# Side-chain replacements in a minibinder against a bacterial methyltransferase

Target, a methyltransferase from Pseudomonadota: MTDTAKGTWYDDARAENAMADGHLPVWRHLIGLMPETDLSGCRVLDFGCNQGGLLRLLHATRPFAEGVGIDIAASSIETARDQSAGLPLHFEVGDRPLADMGVFDLAISHEVIYLIEDLKGHADQMLASLRPGGVYYAVTGCHKGNPDLDAWRRIVEERTRTRIIDRSIDDYARLFLDAGFAVSARKLGYEGFIRYERDRWPTSYAHDLDYYREVKAVFRLVRPG

Starting binder, 63 residues: SEREFIKENKDLVLLGAMHVYHMSGSYSIIKNNLKDDKDKEEFILGTELVMHNPELVKEVMEE

Predicted structure:
């Protein structure tokens, strides 16, 4: 396995797909929190879409007219296109929504905003991409209330060209408010059963129960009319 | 061996585990921003080991 897993055999898409499958119950819960139960006729944006799994799940759950996924990873976008054939989903390599993509009724980012150094620029771009009354759901577990934040920041800064920006929930809320959003937030509040596994690492079982209930937060950001 | 791989790449394995368990949405961004192209392969392999052989990962990481 280790020898054959290196080089040309390696299927990057497989790792990303396995992680997506493991998160389906959490994604279904997140979708259930959104009061927008009828998205027919709507255009939806997924910022930081990976291989499109969340966008596909949202479409399957609350069918919409058109979806656009954006991600900086070209290989993830290629897989997203392949896995979304026949759906009204379009995927672009990029770090921002562009004017030629049109306006959206609903936007999502899941575990992305803590990697954005120019969060004000991001907030301005997302606001401009929404119709008046449109909604941006930003979901993050990485904020000052996360006991693992410092450890994650250290590793990301050491091994990558990006960094996790150290912001509190209050910092995020104020920044989006100053950008012009009406801002609400809640904790994810996932209370589904989490399977116990003896070999879980580095997180403990008790930590995972707290993480999905108490630590992960959902911002509901509304462009005013 | 997988054990030797984990020992030599502990921080990349930890980075992979972070995404497997909590922060899967940032996986593509982190992968695309690794400083060294060699680290990309090790990061992907480490992430797969966390998913497919968590017992070994836990054993080696806790030594």
């Amino acid at each position: 396995m280790t020898d054959t897993a290196k080089g040309t055999w390696y299927d990057d898409a497989r790792a990303e797909n396995a992680m997506a499958d493991g998160h389906l119950p959490v994604w279904r819960h997140l979708i259930g929190l959104m009061p927008e139960t009828d998205l027919s006729g709507c255009r939806v944006l997924d910022f930081g879409c990976n291989q499109g799994g969340l966008l596909r799940l949202l479409h399957a759950t609350r069918p919409f007219a058109e979806g656009v996924g954006i991600d900086i990873a070209a290989s993830s976008i290629e897989t997203a296109r392949d896995q979304s054939a026949g759906l009204p989903l379009h995927f672009e390599v990029g770090d921002r929504p562009l004017a030629d993509m049109g306006v959206f009724d609903l936007a999502i980012s899941h575990e992305v905003i803590y990697l954005i150094e120019d969060l004000k620029g991001h907030a301005d771009q997302m606001l401009a991409s929404l119709r008046p009354g449109g909604v941006y759901y930003a979901v993050t577990g990485c904020h000052k209330g996360n006991p693992d934040l410092d450890a994650w920041r250290r590793i990301v800064e050491e091994r990558t060209r990006t960094r996790i920006i150290d912001r509190s929930i209050d910092d995020y809320a104020r920044l989006f408010l100053d950008a012009g959003f009406a801002v609400s937030a809640r904790k994810l509040g996932y209370e589904g059963f989490i399977r116990y596994e003896r070999d879980r690492w580095p997180t403990s079982y008790a930590h995972d129960l707290d993480y999905y209930r108490e630590v992960k937060a959902v911002f509901r950001l509304v462009r005013p009319g | 061996s997988e054990r030797e791989f984990i020992k030599e790449n502990k921080d990349l394995v930890l980075l992979g585990a972070m995404h497997v368990y909590h922060m899967s949405g940032s996986y593509s961004i982190i992968k695309n921003n690794l400083k060294d192209d060699k680290d990309k392969e090790e990061f992907i392999l480490g992430t797969e080991l966390v998913m497919h052989n968590p017992e070994l990962v836990k054993e080696v990481m806790e030594e």

Binder helices 2 to 5 met a largely helical site, which included target Met19 and His23, a pocket near Asp71 and Tyr114, the stretch from Trp152 to Arg161, and the loop around Trp201. All structures and effects on binding described here came from prediction, not from laboratory tests. Each round was compared with the baseline, the best design up to that point.

## Helix 2 and the outer helices

Round 1 combined V20D+I44V+E48K+E55L. Binder Val20 had touched target Met19, and Ile44 target Tyr10 and Asp12; binder Glu48 had paired with target Arg14, while Glu55 lay near the like-charged target Asp199. With these replacements applied, binding was presumably maintained, and the baseline stayed. Binder Lys48 formed a salt bridge with target Asp12, but positions 20 and 44 lost most of their contact, so gains and losses may have cancelled.

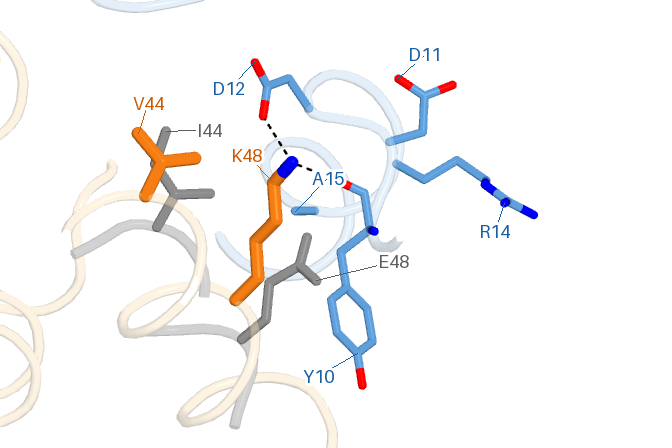
E48K and I44V near target Tyr10, Asp12 and Arg14, with old side chains gray, new ones orange and target residues blue. Only one of the repeated predictions is pictured each time, with dashes for its possible hydrogen bonds; the text follows the consensus of the predictions, so the two can differ.

Round 2 made L12S in helix 2, where leucine had rested against target Arg159. Relative to the baseline, predicted binding was about equivalent, and the replacement was not kept. Serine only grazed the arginine, suggesting that the leucine's packing contributed little.

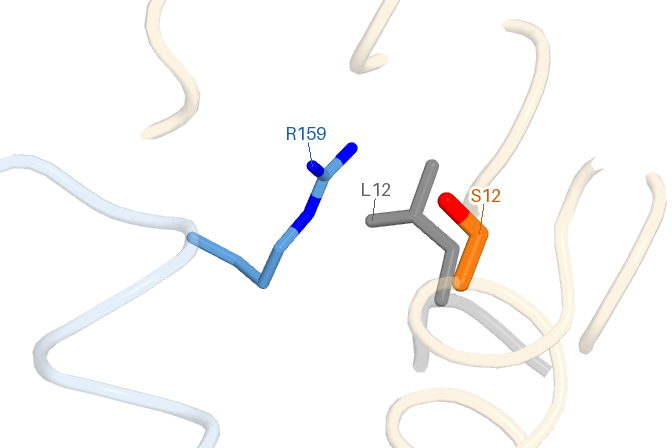
L12S beside target Arg159.

## Helix 3 and its flanking contacts

Round 3 introduced S26H in helix 3, where serine had hydrogen-bonded to target Tyr114. S26H was predicted to be unfavorable for binding and was dropped. Histidine bonded instead to target Gly48, Asn50 and Asp71, while binder Met23 lost its packing on target Trp152. The larger ring probably disturbed the surrounding fit.

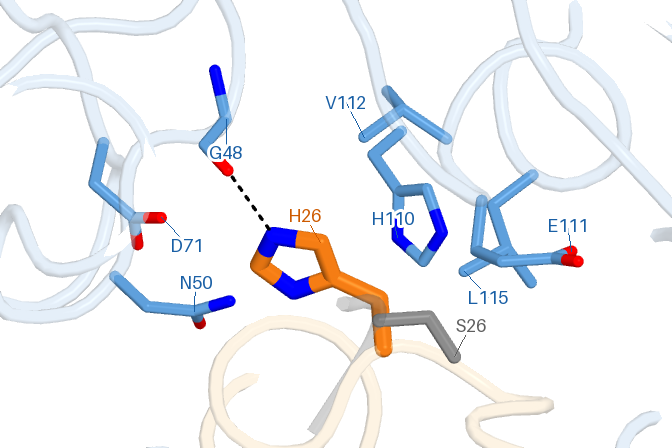
S26H among target Gly48, Asn50 and Asp71.

Round 4 combined D11R+L14A+L15V+K58E. Binder Asp11 had paired with target Arg159, both leucines had covered target Ile155, and binder Leu14 and Lys58 had flanked target Trp201. With this set applied, predicted binding fell sharply, and the baseline stood. No reliable pose emerged. Reduced hydrophobic cover and reversed charges near target Arg159 and Asp199 were plausible causes but could not be separated.

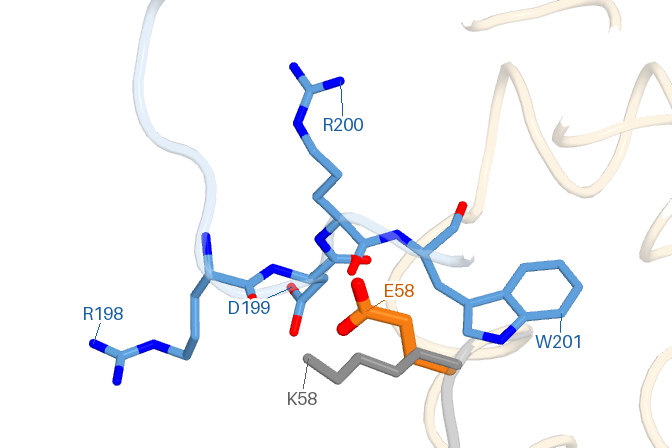
K58E laid onto the earlier design's pose, beside target Arg198, Asp199 and Trp201.

Round 5 tried S26R, again replacing the binder's hydrogen-bond partner for target Tyr114. Against the baseline, the variant was predicted to be far worse and was discarded. Arginine formed a salt bridge with target Asp71, but binder Ile29 and Ile30 lost packing on target Val112 and Leu115, respectively. As with histidine, new polar contacts apparently could not offset the extra bulk.

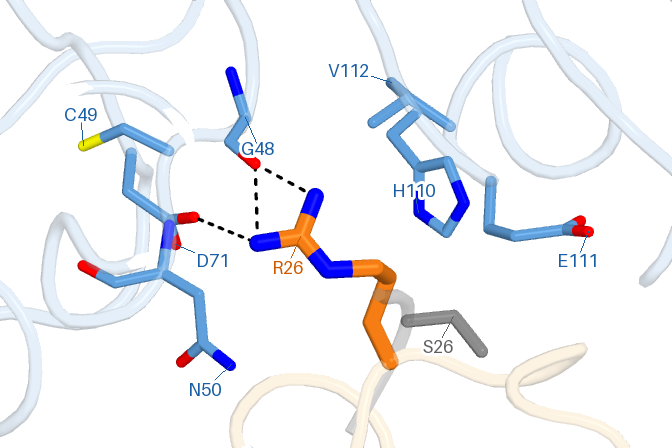
S26R among target Gly48, Asp71, Glu111 and Val112.

Round 6 made I30L+L34E. Binder Ile30 had sat against target Leu115, Val156 and Thr160, and Leu34, in the following loop, against target Arg159. The pair was strongly unfavorable for modelled binding and was not retained. The complex could not be placed with confidence; either the altered branching or the lost hydrophobic side chain might have been responsible.

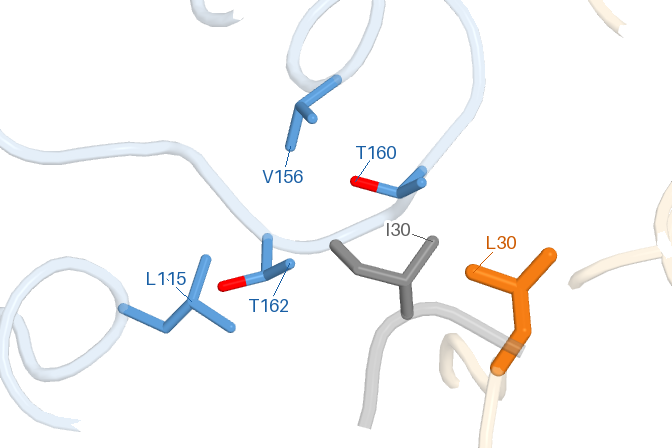
I30L laid onto the earlier design's pose, near target Leu115, Val156 and Thr160.

Round 7 combined I30T+N32T+D39Q+V57M. Besides the hydrophobic contacts of binder Ile30, this affected Asn32 on target Ala73, the Asp39 salt bridge to target Arg159, and Val57 on target Trp201. With these applied, binding was presumably reduced, leaving the baseline unchanged. Binder Thr32 met target Ile72 and Met57 stayed on target Trp201, but Thr30 and Gln39 scarcely reached the target. Lost packing and charge pairing were likely contributors.

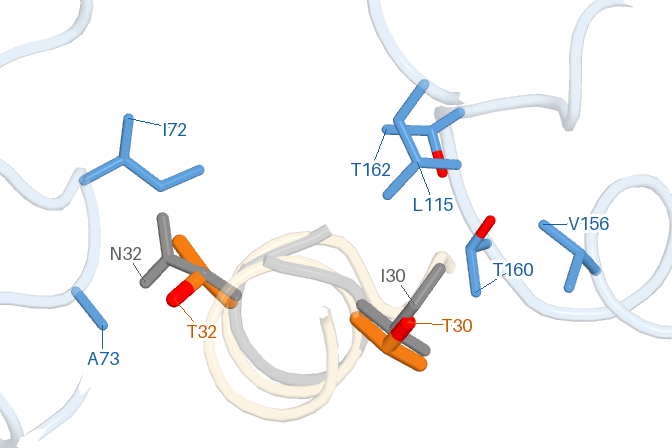
N32T and I30T near target Ile72, Ala73, Leu115 and Val156.

## Helix 2 and the loop after helix 3

Round 8 made D11A+Y21E, replacing a salt-bridge partner of target Arg159 and a ring that had lain along target Arg200, Trp201 and Pro202. The variant compared worse with the baseline in predicted binding and was set aside. Binder Ala11 made little contact. Binder Glu21 paired with target Arg200 but gave up the ring's packing and approached target Asp208, where repulsion may have been costly.

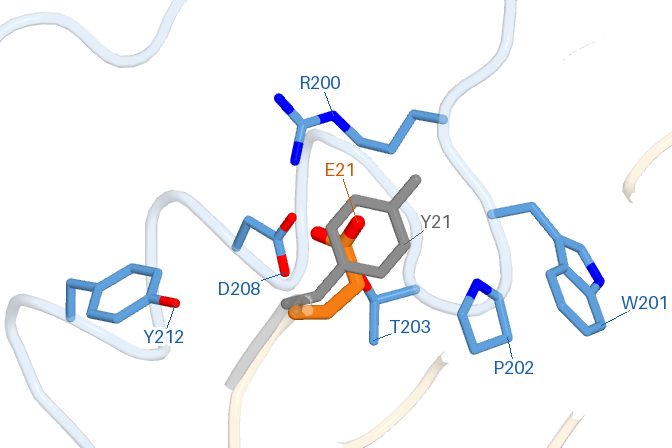
Y21E among target Arg200, Trp201 and Asp208.

Round 9 tried D11V+M18V, where binder Asp11 had paired with target Arg159 and Met18 had touched target Trp152. The combination was roughly neutral for predicted binding and was not adopted. Each valine packed against its predecessor's partner, suggesting that the salt bridge was dispensable when packing remained.

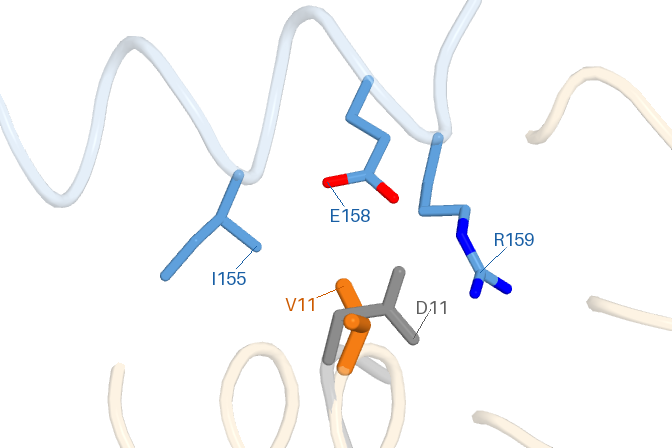
D11V near target Ile155, Glu158 and Arg159.

Round 10 introduced L34F in the loop, where leucine had packed on target Arg159 and bonded through its backbone to target Arg161. With L34F applied, binding was presumably enhanced, and this design became the baseline. Phenylalanine kept both contacts and also reached target Thr160, while binder Leu15 and His19 gained packing on target Trp152. The broader ring probably covered this surface more fully.

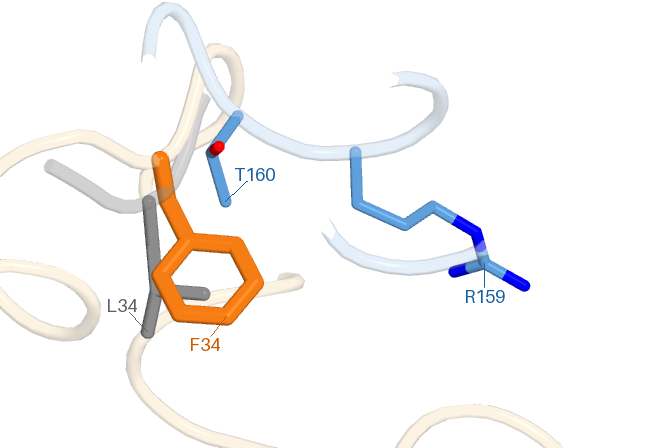
L34F beside target Arg159 and Thr160.

## The junction of helices 2 and 3 and its surroundings

Round 11 made S24Q+N32L in helix 3. Binder Ser24 had touched target Met19 and hydrogen-bonded to target His23, while Asn32 only brushed target Ala73. Relative to the new baseline, predicted binding was much worse, and neither replacement was kept. The pose shifted, bringing binder Gln24 to target Tyr212 and Leu32 to target Val156, and breaking the backbone bond from binder Gly25 to target Asn50. One or both larger side chains may not have fitted the original arrangement.

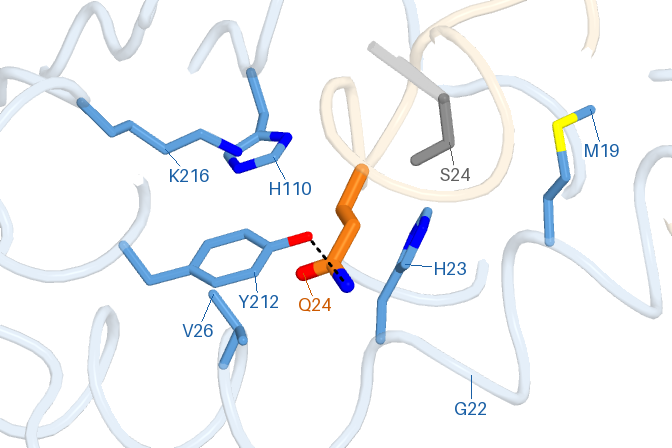
S24Q near target Met19, His23 and Tyr212.

Round 12 combined A17M+Y21N+I29P+E55D. Binder Ala17 and Tyr21 had lain against the target's Trp201 loop, Ile29 against target Ile72 and Leu115, and Glu55 near target Asp199. The set was predicted to be highly unfavorable for binding and was dropped. Binder Met17 and Pro29 retained their partners, Asn21 traded packing for hydrogen bonds to target Arg200 and Thr203, and Asp55 still faced a like charge. Proline within helix 3 may have strained the backbone, although its effect was not isolated.

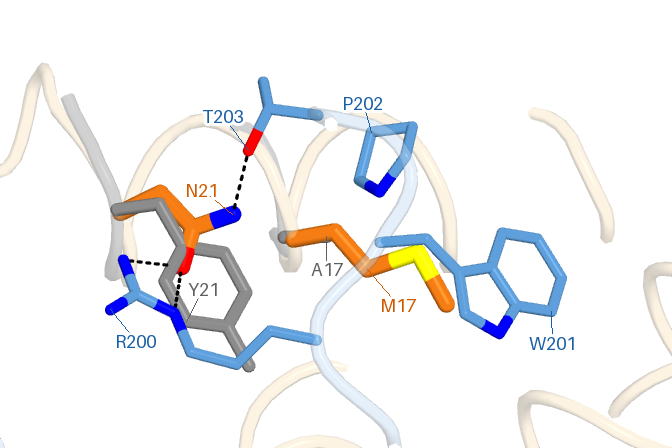
Y21N and A17M along target Arg200, Trp201, Pro202 and Thr203.

Round 13 made L12W, replacing the binder leucine beside target Arg159. With L12W applied, expected binding dropped steeply, and the baseline remained. Tryptophan still touched the arginine, but binder Asp11 lost a salt bridge to target Arg154, and binder Ile30 left target Leu115. The local contact did not explain the loss; since serine was tolerated, excess bulk was a possible cause.

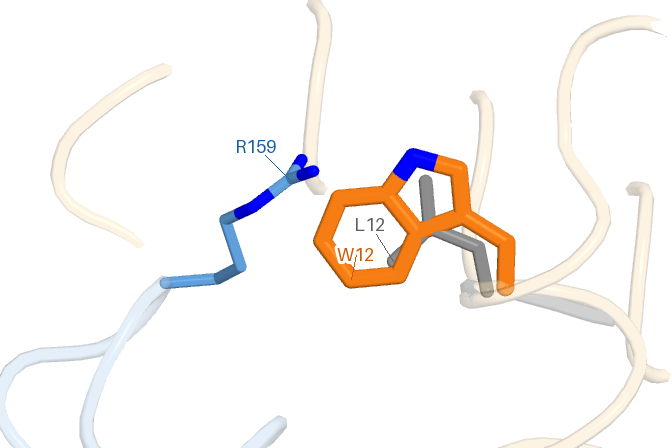
L12W beside target Arg159.

Round 14 combined S24P+E55K. Binder Ser24 had contacted target Met19 and His23, and Glu55 had faced target Asp199. The variant was predicted to bind better than the baseline and replaced it. Binder Pro24 packed on both former partners of the serine, and Lys55 touched target Asp199 without a salt bridge. Proline often suits the start of a helix, and lysine removed a charge repulsion; either could have helped.

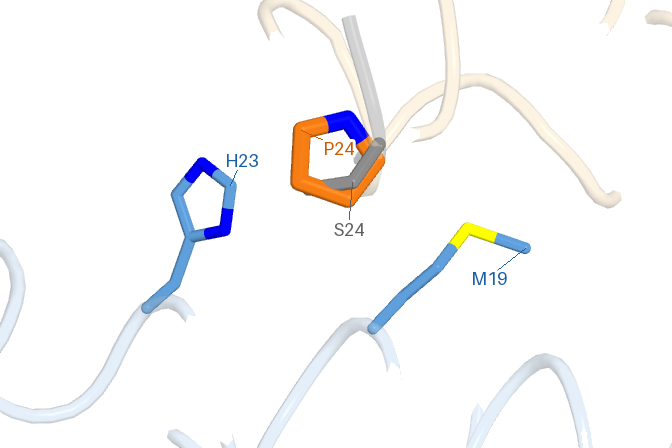
S24P against target Met19 and His23.

Round 15 made M18F+Y21R+H22F+M23A. Both binder methionines had touched target Trp152, Tyr21 had packed on target Arg200 and Trp201, and His22 had contacted target Thr203, Asp208 and Tyr211. The set was favorable for predicted binding and was carried forward. Binder Phe18 spread over target Asp148, Ala151 and Trp152, while Phe22 nestled among target Trp152, His207, Tyr211 and Tyr212. Binder Arg21 formed a salt bridge with target Asp208 despite the nearby target Arg200, and Ala23 touched target Glu111 and Trp152. Wider aromatic packing and charge pairing probably helped, though no single replacement could be credited.

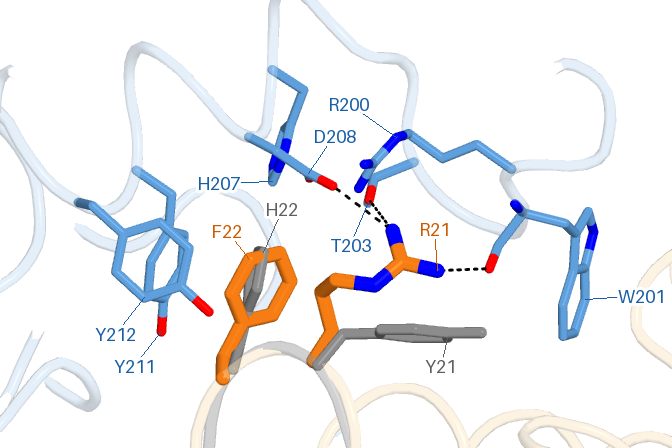
H22F and Y21R among target Arg200, His207, Asp208, Tyr211 and Tyr212.

## The assembled interface

The best design carried M18F+Y21R+H22F+M23A+S24P+L34F+E55K. It had a confidently modelled interface and was predicted to bind far better than the starting binder.

Final binder: SEREFIKENKDLVLLGAFHVRFAPGSYSIIKNNFKDDKDKEEFILGTELVMHNPKLVKEVMEE

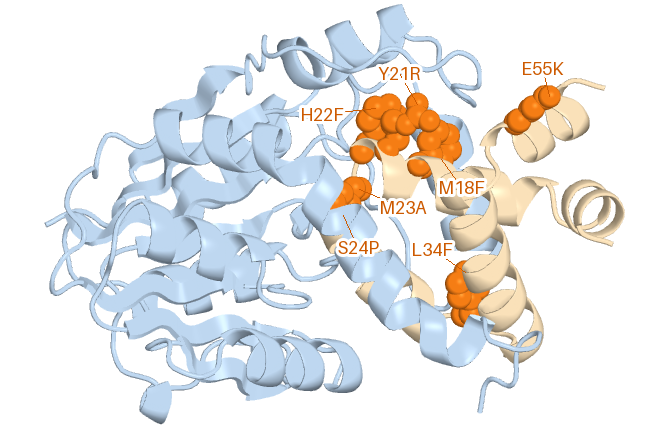
The final complex, with the target pale blue, the binder pale orange and side chains that differ from the start as orange spheres.

The predictions favored hydrophobic cover of target Ile155, Trp201 and Leu115, supplied by binder Leu14, Leu15, Ile29 and Ile30, and an aromatic ring at binder position 34 against target Arg159 and Thr160. As a group, they favored phenylalanines at binder positions 18 and 22 around target Trp152, arginine at 21 facing target Asp208, and alanine at 23. Proline at binder position 24 was favored together with lysine at 55, beside target Asp199.

Binder position 26 did best as a small serine bonded to target Tyr114, whereas positions 11 and 12 tolerated some loss of contact. The predictions argued against bulky side chains at binder positions 12 and 26 and, less certainly because these came in combinations, against a larger residue at 24, an acid at 21, proline within helix 3, or replacing Ile30.